A binder for this site on the Antitoxin SocA-like Panacea domain-containing protein from Acinetobacter faced a mixed surface. Aromatic side chains lay among charged groups and exposed loop backbone, so covering the rings risked cutting polar atoms off from water. Every structure and binding outcome here was computed, and none was measured.

Target sequence: MTKTYAAMDIANYIIWFANNSLELSITNLQLQKFLYFSYVEYLIGCNDRLFSDSIEKWQYGPVVPSVYHAFKDYGFFSISKPKEEFDVTFIDGRLQLIEKKFDPNLINSEFRVSSSIQKIINKWIEEDPFKMVEFTHKEPMWKDYEDRILSGERGLEYGDDEIKSFYQKESRSGLPF

Starting minibinder, 78 residues: QEEEDTEEEKAERAELIAEFERLSKEFQEVFRAHPNNREVRLVAYNFLFFMDNIHLYTVSQLRNQVEKLKAFIKKWRQ

Folding the sequences together gives this model.
């Protein structure tokens, strides 16, 4: 696999799939957990990074801050649609903003990517969202940092090596996907 | 870089937080009336996540969220 996505592309796909394929709305809390577990599933299953953006250790578990802030205006309500984005391009020596409409085929054309994401969404979308939070709180990647997280330390990130170290030791039956 | 609130904004922020607390009690009544409604349940859980991160919001954003919560309660009240 030669492509690492922006987290926003994955976030928009998650929202699109939930809304259009499952006819269910999701909240920012659910979105963050779906991003994290999709990242883990793809990292372990395909040994590659799903997206380039950082995943941080917050009080309610993993959060991708770039995506959190992009959907912040929904507050505590469900997200109604993928977010419109803009690309910057260079045309005739001038910078221009080009509206980037979300196209789910960006992700659907890569079956390993789409299947990893869909597996996570289908498993958790109808569960109590706090079950995902509780699962991440028991992971050493979060638990070993609990005192620092609860004291308000910012910028603590999940690392690929610590994710692999934990999940490579677990039986497949104990995985959240 | 975070912008610091003015003294006026600090006072308004405190008022908005108090209003969220009052509306939270009204929201609990909505939840009790619609305990199996998925949208109501998701709002309840995501509210905790929002409140934990309330410091990441500007006063203007908090005003908007208060208005949305009032509208939500009005919509679902029996």
């Amino acid at each position: 696999m030669t492509k690492t996505y922006a987290a926003m592309d994955i976030a928009n796909y998650i929202i699109w799939f939930a809304n259009n394929s499952l006819e269910l709305s999701i909240t920012n809390l659910q979105l963050q957990k779906f991003l994290y577990f999709s990242y883990v599933e793809y990292l372990i299953g395909c040994n590659d990074r799903l997206f380039s953006d950082s995943i941080e250790k917050w009080q309610y578990g993993p959060v991708v801050p770039s995506v959190y802030h992009a959907f912040k205006d929904y507050g505590f309500f469900s997200i109604s649609k993928p977010k419109e984005e803009f690309d910057v391009t260079f045309i005739d020596g001038r910078l221009q903003l080009i509206e980037k409409k979300f196209d789910p085929n960006l992700i659907n054309s890569e079956f390993r990517v789409s299947s990893s994401i869909q597996k996570i969404i289908n498993k958790w979308i109808e569960e109590d969202p706090f079950k995902m939070v509780e699962f991440t709180h028991k992971e050493p990647m979060w638990k070993d940092y609990e005192d620092r997280i609860l004291s308000g330390e910012r910028g603590l990130e999940y690392g690929d090596d610590e994710i692999k170290s934990f999940y490579q030791k677990e039986s497949r039956s104990g995985l959240p996907f | 870089q975070e912008e610091e609130d003015t003294e006026e904004e600090k006072a308004e922020r405190a008022e908005l937080i108090a209003e969220f607390e009052r509306l939270s009690k009204e929201f609990q009544e909505v939840f009790r009336a619609h305990p199996n409604n998925r949208e109501v349940r998701l709002v309840a859980y995501n509210f905790l996540f929002f409140m934990d991160n309330i410091h990441l919001y500007t006063v203007s954003q908090l005003r908007n969220q208060v208005e949305k919560l009032k509208a939500f309660i009005k919509k679902w009240r029996q």

Each variant was made from the best binder so far, called the parent sequence.

## Variant 1: p.Phe20Lys and p.Tyr57Asp

Binder Phe20, in helix 1, grazed target Phe76, while the loop residue Tyr57 hydrogen-bonded to target Tyr68 and rested against Lys72. By the model's reckoning, making both charged gave a far weaker binder than the parent sequence. No reliable complex emerged, and either lost ring could have been responsible.

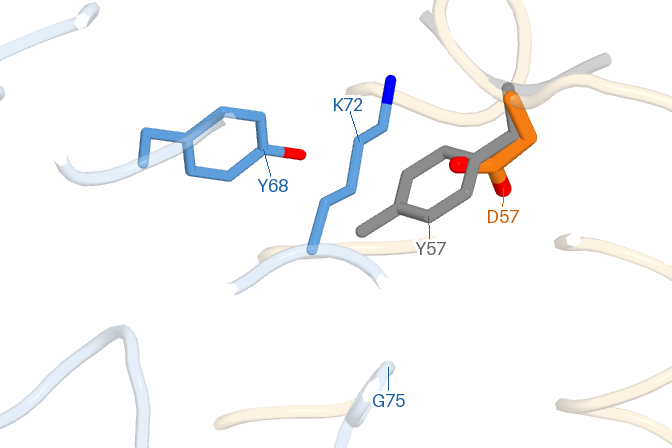
The p.Tyr57Asp substitution, with the old side chain gray, the new one orange, and target Tyr68, Lys72 and Gly75 blue. These views use one predicted model apiece and draw its polar contacts as dashes; only those that persist from model to model count as bonds in the text.

## Variant 2: p.Tyr45Phe

Binder Tyr45, in helix 2, lay against target Asp128, Pro129 and Phe130 and hydrogen-bonded to Asp128. With its hydroxyl removed, predicted binding was sharply down on the parent sequence. The model could not place the binder with confidence, suggesting that the bond to the carboxylate was an anchor.

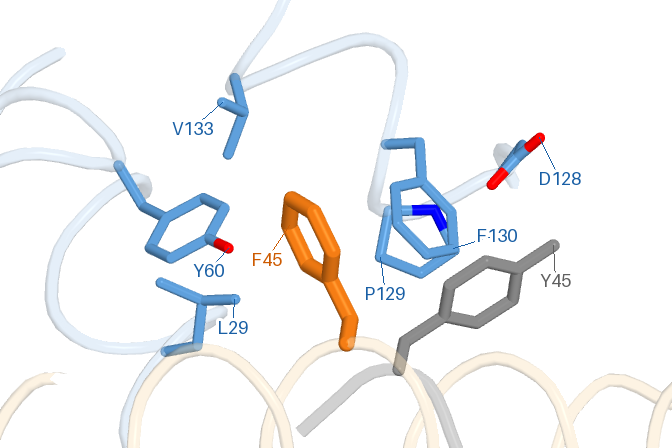
The p.Tyr45Phe substitution beside target Asp128, Pro129 and Phe130.

## Variant 3: p.Asn46Ser

In helix 2, binder Asn46 touched target Thr27 and Phe76 and hydrogen-bonded to the backbone of Leu29, Gly75 and Phe76. Modelling suggested that serine might render the binder far more potent at binding than the parent sequence. Ser46 kept the packing and the Phe76 backbone bond, so a smaller side chain probably fitted better despite making fewer hydrogen bonds. It was carried forward.

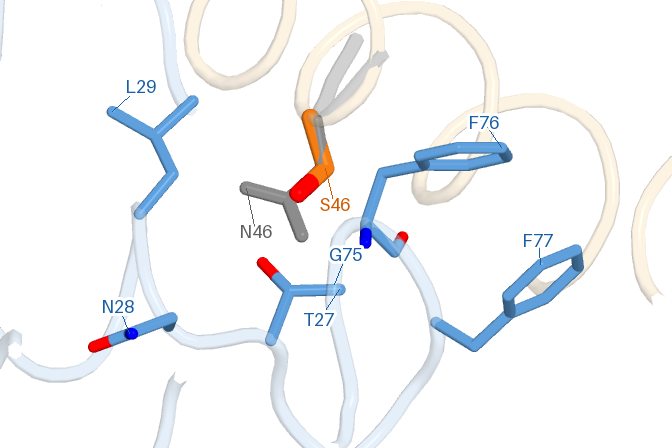
The p.Asn46Ser substitution among target Thr27, Leu29, Gly75 and Phe76.

## Variant 4: p.Phe20Ile and p.Gln65Arg

Binder Phe20 now leaned on target Phe76, and Gln65, in helix 3, touched target Gly75 and bonded to the Asp73 backbone. The model rated this variant a much weaker binder than the parent sequence. Its placement was uncertain, and lost ring packing could not be separated from arginine's added bulk and charge.

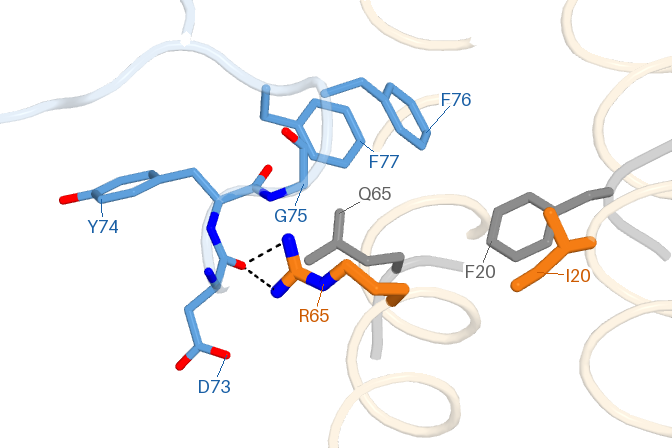
The p.Gln65Arg and p.Phe20Ile substitutions near target Asp73, Gly75 and Phe76.

## Variant 5: p.Leu56Asn

Binder Leu56, ending helix 2, nestled against target Trp58, Tyr68 and His69, with its backbone bonded to Lys72. Asparagine sent computed binding far below that of the parent sequence. The backbone bond survived, but the packing vanished, as did a bond from binder Asn53 to target Arg154. A polar amide was probably a poor cover for these rings.

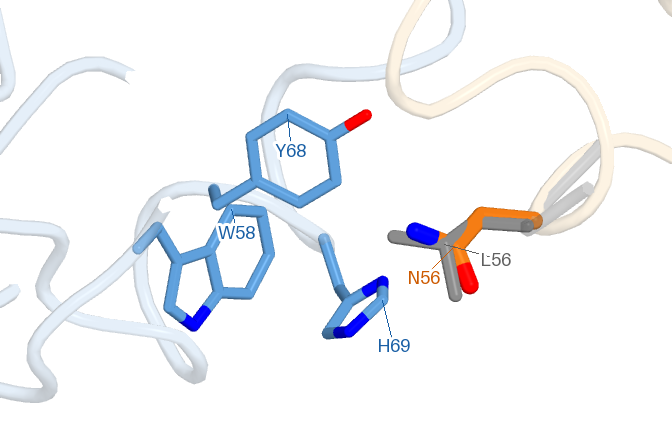
The p.Leu56Asn substitution facing target Trp58, Tyr68 and His69.

## Variant 6: p.Asp52Ser

Binder Asp52, in helix 2, sat against target Gln59 and Tyr60. Serine was predicted to leave the binder about as potent at binding as the parent sequence, which was retained. Ser52 touched only Tyr60, and binder Asn53 lost its bond to target Arg154, so neither that bond nor the charge seemed essential.

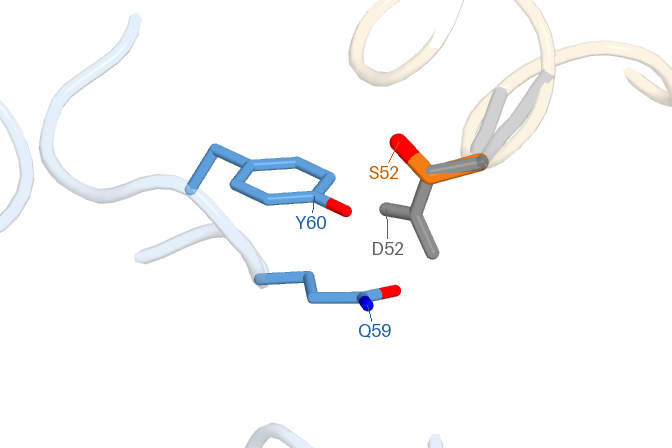
The p.Asp52Ser substitution beside target Gln59 and Tyr60.

## Variant 7: p.Ser24Gly and p.Ile54Val

Neither binder Ser24 in helix 1 nor Ile54 in helix 2 consistently touched the target. By the model's estimate, the variant was about as good a binder as the parent sequence, and it was not kept. The new residues also stayed clear of the interface, which probably explained the tolerance.

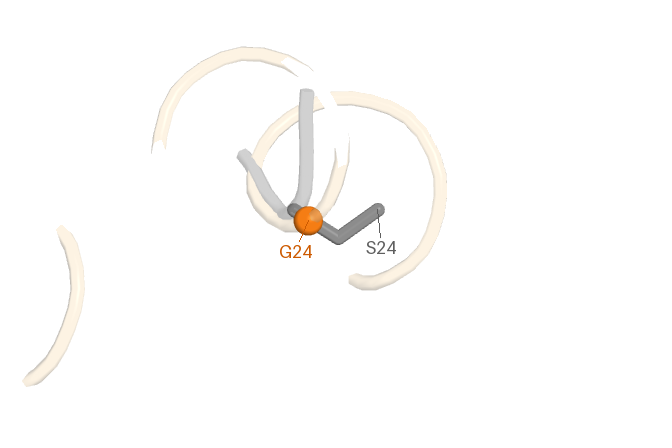
The p.Ser24Gly substitution, with no target residue near enough to draw.

## Variant 8: p.Leu42Val and p.Phe50Val

Along helix 2, binder Leu42 met target Gln30 and Pro129, and binder Phe50 covered target Gly75 and Phe76. With two valines, predicted binding fell steeply against the parent sequence. No dependable binding mode remained. Valine's shorter reach and poorer helix propensity could have mattered at either position.

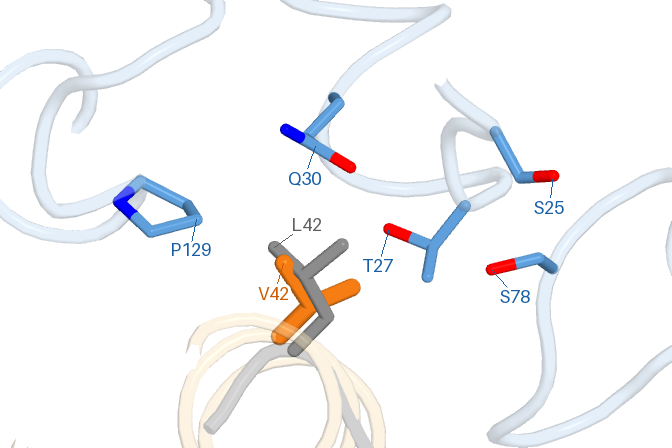
The p.Leu42Val substitution near target Thr27, Gln30 and Pro129.

## Variant 9: p.Phe50Tyr and p.Leu69Phe

Binder Phe50 and Leu69, the latter in helix 3, both contacted target Phe76, and Phe50 also met Gly75. The calculations suggested that the pair might make the binder more potent at binding than the parent sequence. Both new rings kept those partners, while binder Leu42 gained contact with target Thr27, binder Gln65 reached Phe76, and binder Ser46 switched its hydrogen bond to Thr27. The helices may have settled more snugly. Both substitutions were carried forward.

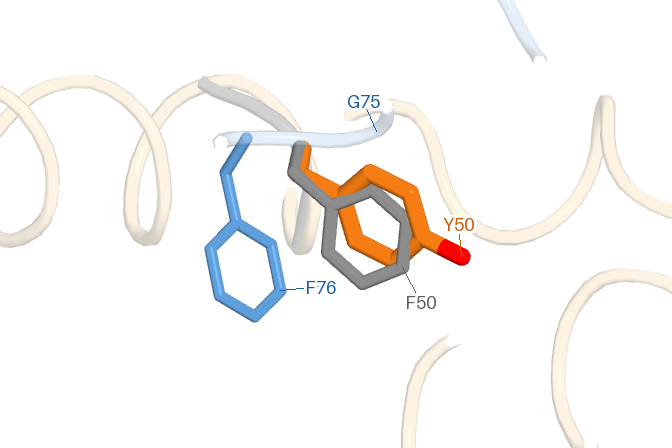
The p.Phe50Tyr substitution over target Gly75 and Phe76.

## Variant 10: p.Ser46Pro and p.Asn53Phe

Binder Ser46 bonded to target Thr27 and touched Phe76, while binder Asn53, further along helix 2, met target Trp58. The variant was modelled as a far weaker binder than the parent sequence. It had no trustworthy pose. Proline plausibly disrupted the helix, although the bulky phenylalanine could also have contributed.

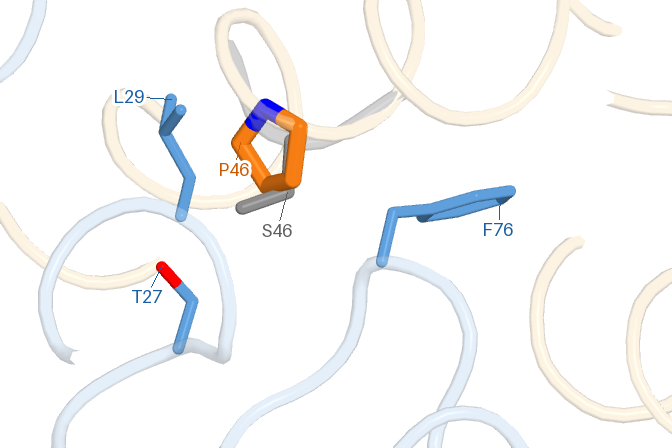
The p.Ser46Pro substitution among target Thr27, Leu29 and Phe76.

## Variant 11: p.Phe49Tyr and p.Gln65Ile

Binder Phe49, in helix 2, sat among target Leu29, Tyr60, Val63 and Tyr68, and binder Gln65 lay against target Phe76 and Phe77. Expected binding was heavily down relative to the parent sequence. The complex was left unresolved. Burying a hydroxyl in that hydrophobic pocket may have been costly, but the effect of Ile65 was not separated.

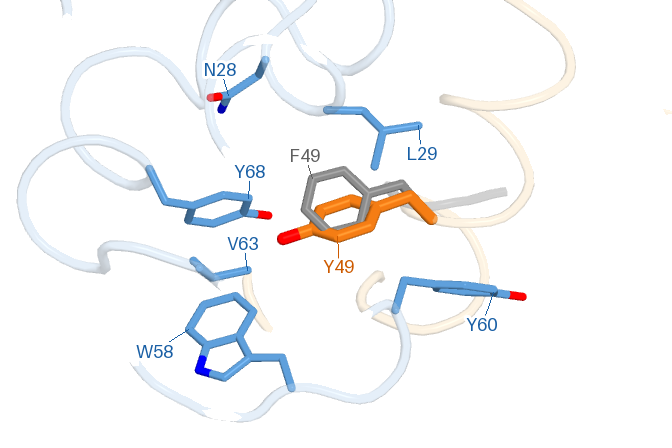
The p.Phe49Tyr substitution among target Leu29, Tyr60, Val63 and Tyr68.

## Variant 12: p.Phe49Leu and p.Phe69Tyr

Binder Phe49 occupied that same pocket, and binder Phe69 rested on target Phe76. These substitutions were predicted to render the binder much less potent at binding than the parent sequence. No convincing arrangement was found. An underfilled pocket or the new hydroxyl at position 69 might have been the cause.

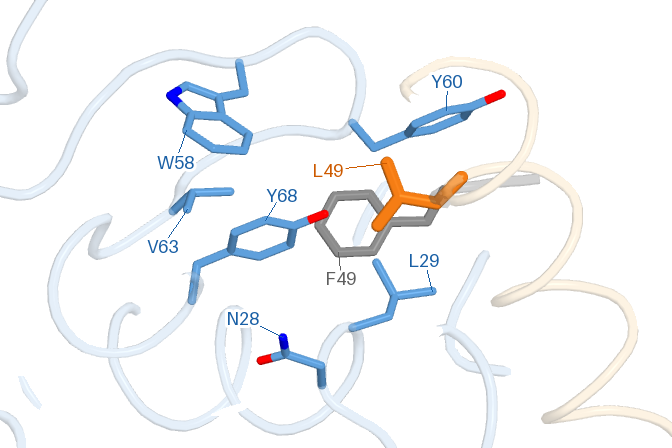
The p.Phe49Leu substitution among target Leu29, Tyr60, Val63 and Tyr68.

## Variant 13: p.Phe69Leu

This substitution returned binder Phe69, which contacted target Phe76, to leucine. The model judged the variant about as good a binder as the parent sequence, which kept Phe69. Leucine still reached Phe76, implying that Tyr50 supplied most of the gain in variant 9, though its contacts did not show why.

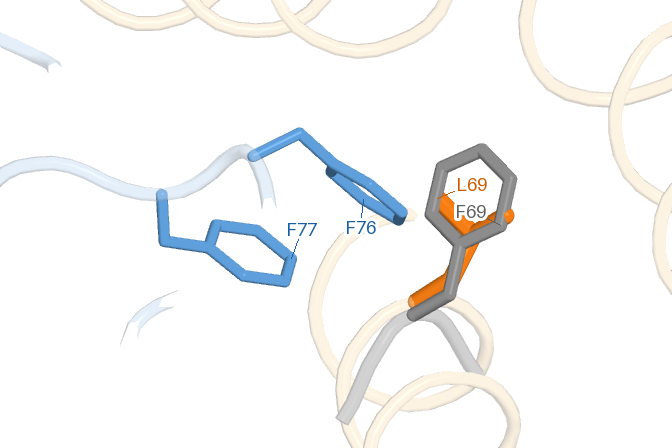
The p.Phe69Leu substitution beside target Phe76 and Phe77.

## Variant 14: p.Leu42Ile and p.Leu48Phe

In helix 2, binder Leu42 touched target Thr27, Gln30 and Pro129, and binder Leu48 touched target Tyr60 and Phe130. Predicted binding was flat against the parent sequence, and neither substitution was kept. Ile42 lost Pro129, Phe48 held both partners, and binder Glu39 gained bonds to target Ser25 and Ser78, perhaps offsetting the loss.

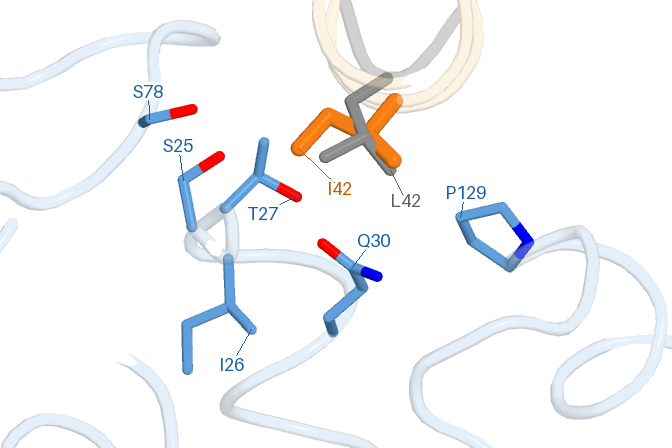
The p.Leu42Ile substitution near target Thr27, Gln30 and Pro129.

## Variant 15: p.Asp52Ser and p.His55Pro

Binder Asp52 now hydrogen-bonded to target Gln59 while touching Tyr60, and binder His55 bonded to target Arg154. Modelling suggested about equal binding potency to the parent sequence, which stayed in place. Both bonds disappeared, so they probably added little. Proline may have been tolerated because helix 2 was nearly at its end.

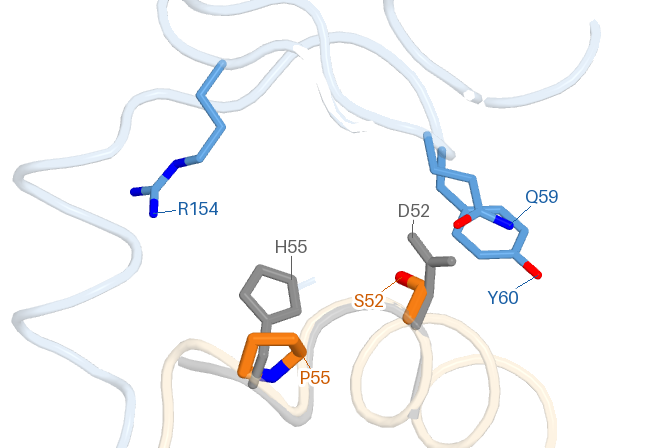
The p.Asp52Ser and p.His55Pro substitutions near target Gln59, Tyr60 and Arg154.

## Variant 16: p.Phe49Leu and p.Gln61Ile

Binder Phe49 filled its hydrophobic pocket, whereas Gln61, in helix 3, only brushed target Lys72 and Asp73. By the model's reckoning, this was a far weaker binder than the parent sequence. It could not be positioned reliably. Suspicion fell on Leu49, shared with variant 12, although it was not tested alone.

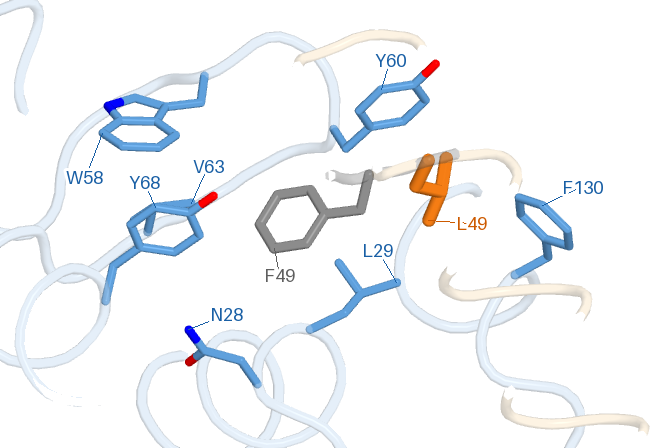
The p.Phe49Leu substitution with target Leu29, Tyr60, Val63, Tyr68 and Phe130.

## Variant 17: p.Leu42Gln and p.Phe49Leu

Binder Leu42 lay against target Thr27, Gln30 and Pro129, two helical turns from Phe49 in its pocket. With both replaced, computed binding was down on the parent sequence. Gln42 hydrogen-bonded to target Gln30 and the Ser25 backbone, while Leu49 touched target Leu29, Trp58 and Tyr68 but missed Tyr60 and Val63. The new bonds may have partly compensated for poorer filling of the pocket.

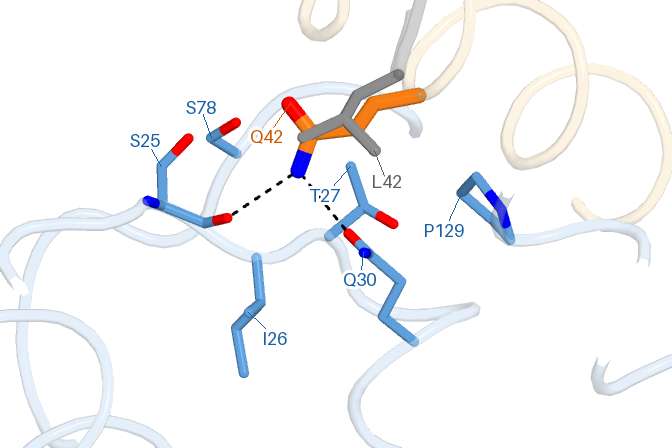
The p.Leu42Gln substitution near target Ser25, Thr27, Gln30 and Pro129.

## Variant 18: p.Leu48Ser

Binder Leu48 bridged target Tyr60 and Phe130. Serine was expected to leave the binder roughly as potent at binding as the parent sequence, and it was not adopted. Ser48 kept only Tyr60. Since phenylalanine had also been tolerated, side-chain size seemed to matter little here.

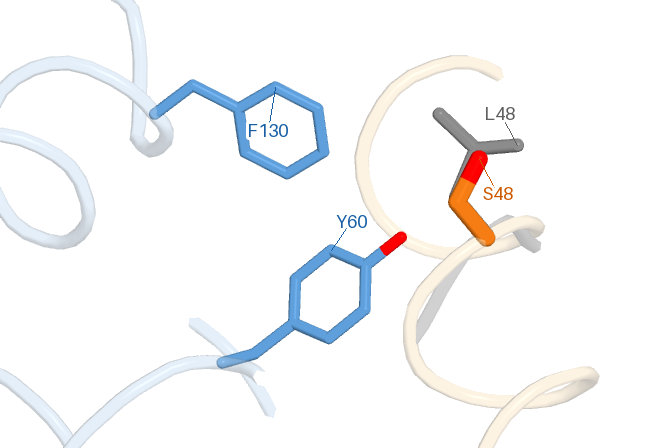
The p.Leu48Ser substitution beside target Tyr60 and Phe130.

## What the predictions favored

The best design was variant 9, which carried p.Asn46Ser, p.Phe50Tyr and p.Leu69Phe. It was predicted to bind far better than the starting design, with a confidently modelled interface.

Final sequence: QEEEDTEEEKAERAELIAEFERLSKEFQEVFRAHPNNREVRLVAYSFLFYMDNIHLYTVSQLRNQVEKFKAFIKKWRQ

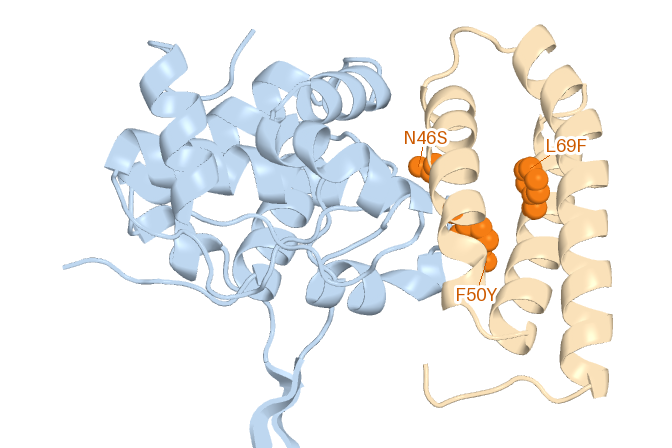
The whole final complex, with the target pale blue, the binder pale orange, and side chains that differ from the start as orange spheres.

The predictions favored an interface carried by binder helix 2. The clearest preferences were Tyr45 with its hydroxyl bonded to target Asp128, a small serine at 46 beside target Thr27 and Phe76, and hydrophobic Leu56 against target Trp58 and Tyr68. Less directly, they supported Phe49 in the target's Leu29, Tyr60, Val63 and Tyr68 pocket, and Tyr50 over target Gly75 and Phe76, backed by leucine or phenylalanine at binder position 69.

Binder positions 48, 52 and 55 were forgiving. The models disfavored removing the Tyr45 hydroxyl or putting a polar amide at 56. On the evidence of paired substitutions only, they also argued against replacing Phe20, Phe49, Tyr57 or Gln65, shortening 42 and 50 to valine, or placing proline at 46.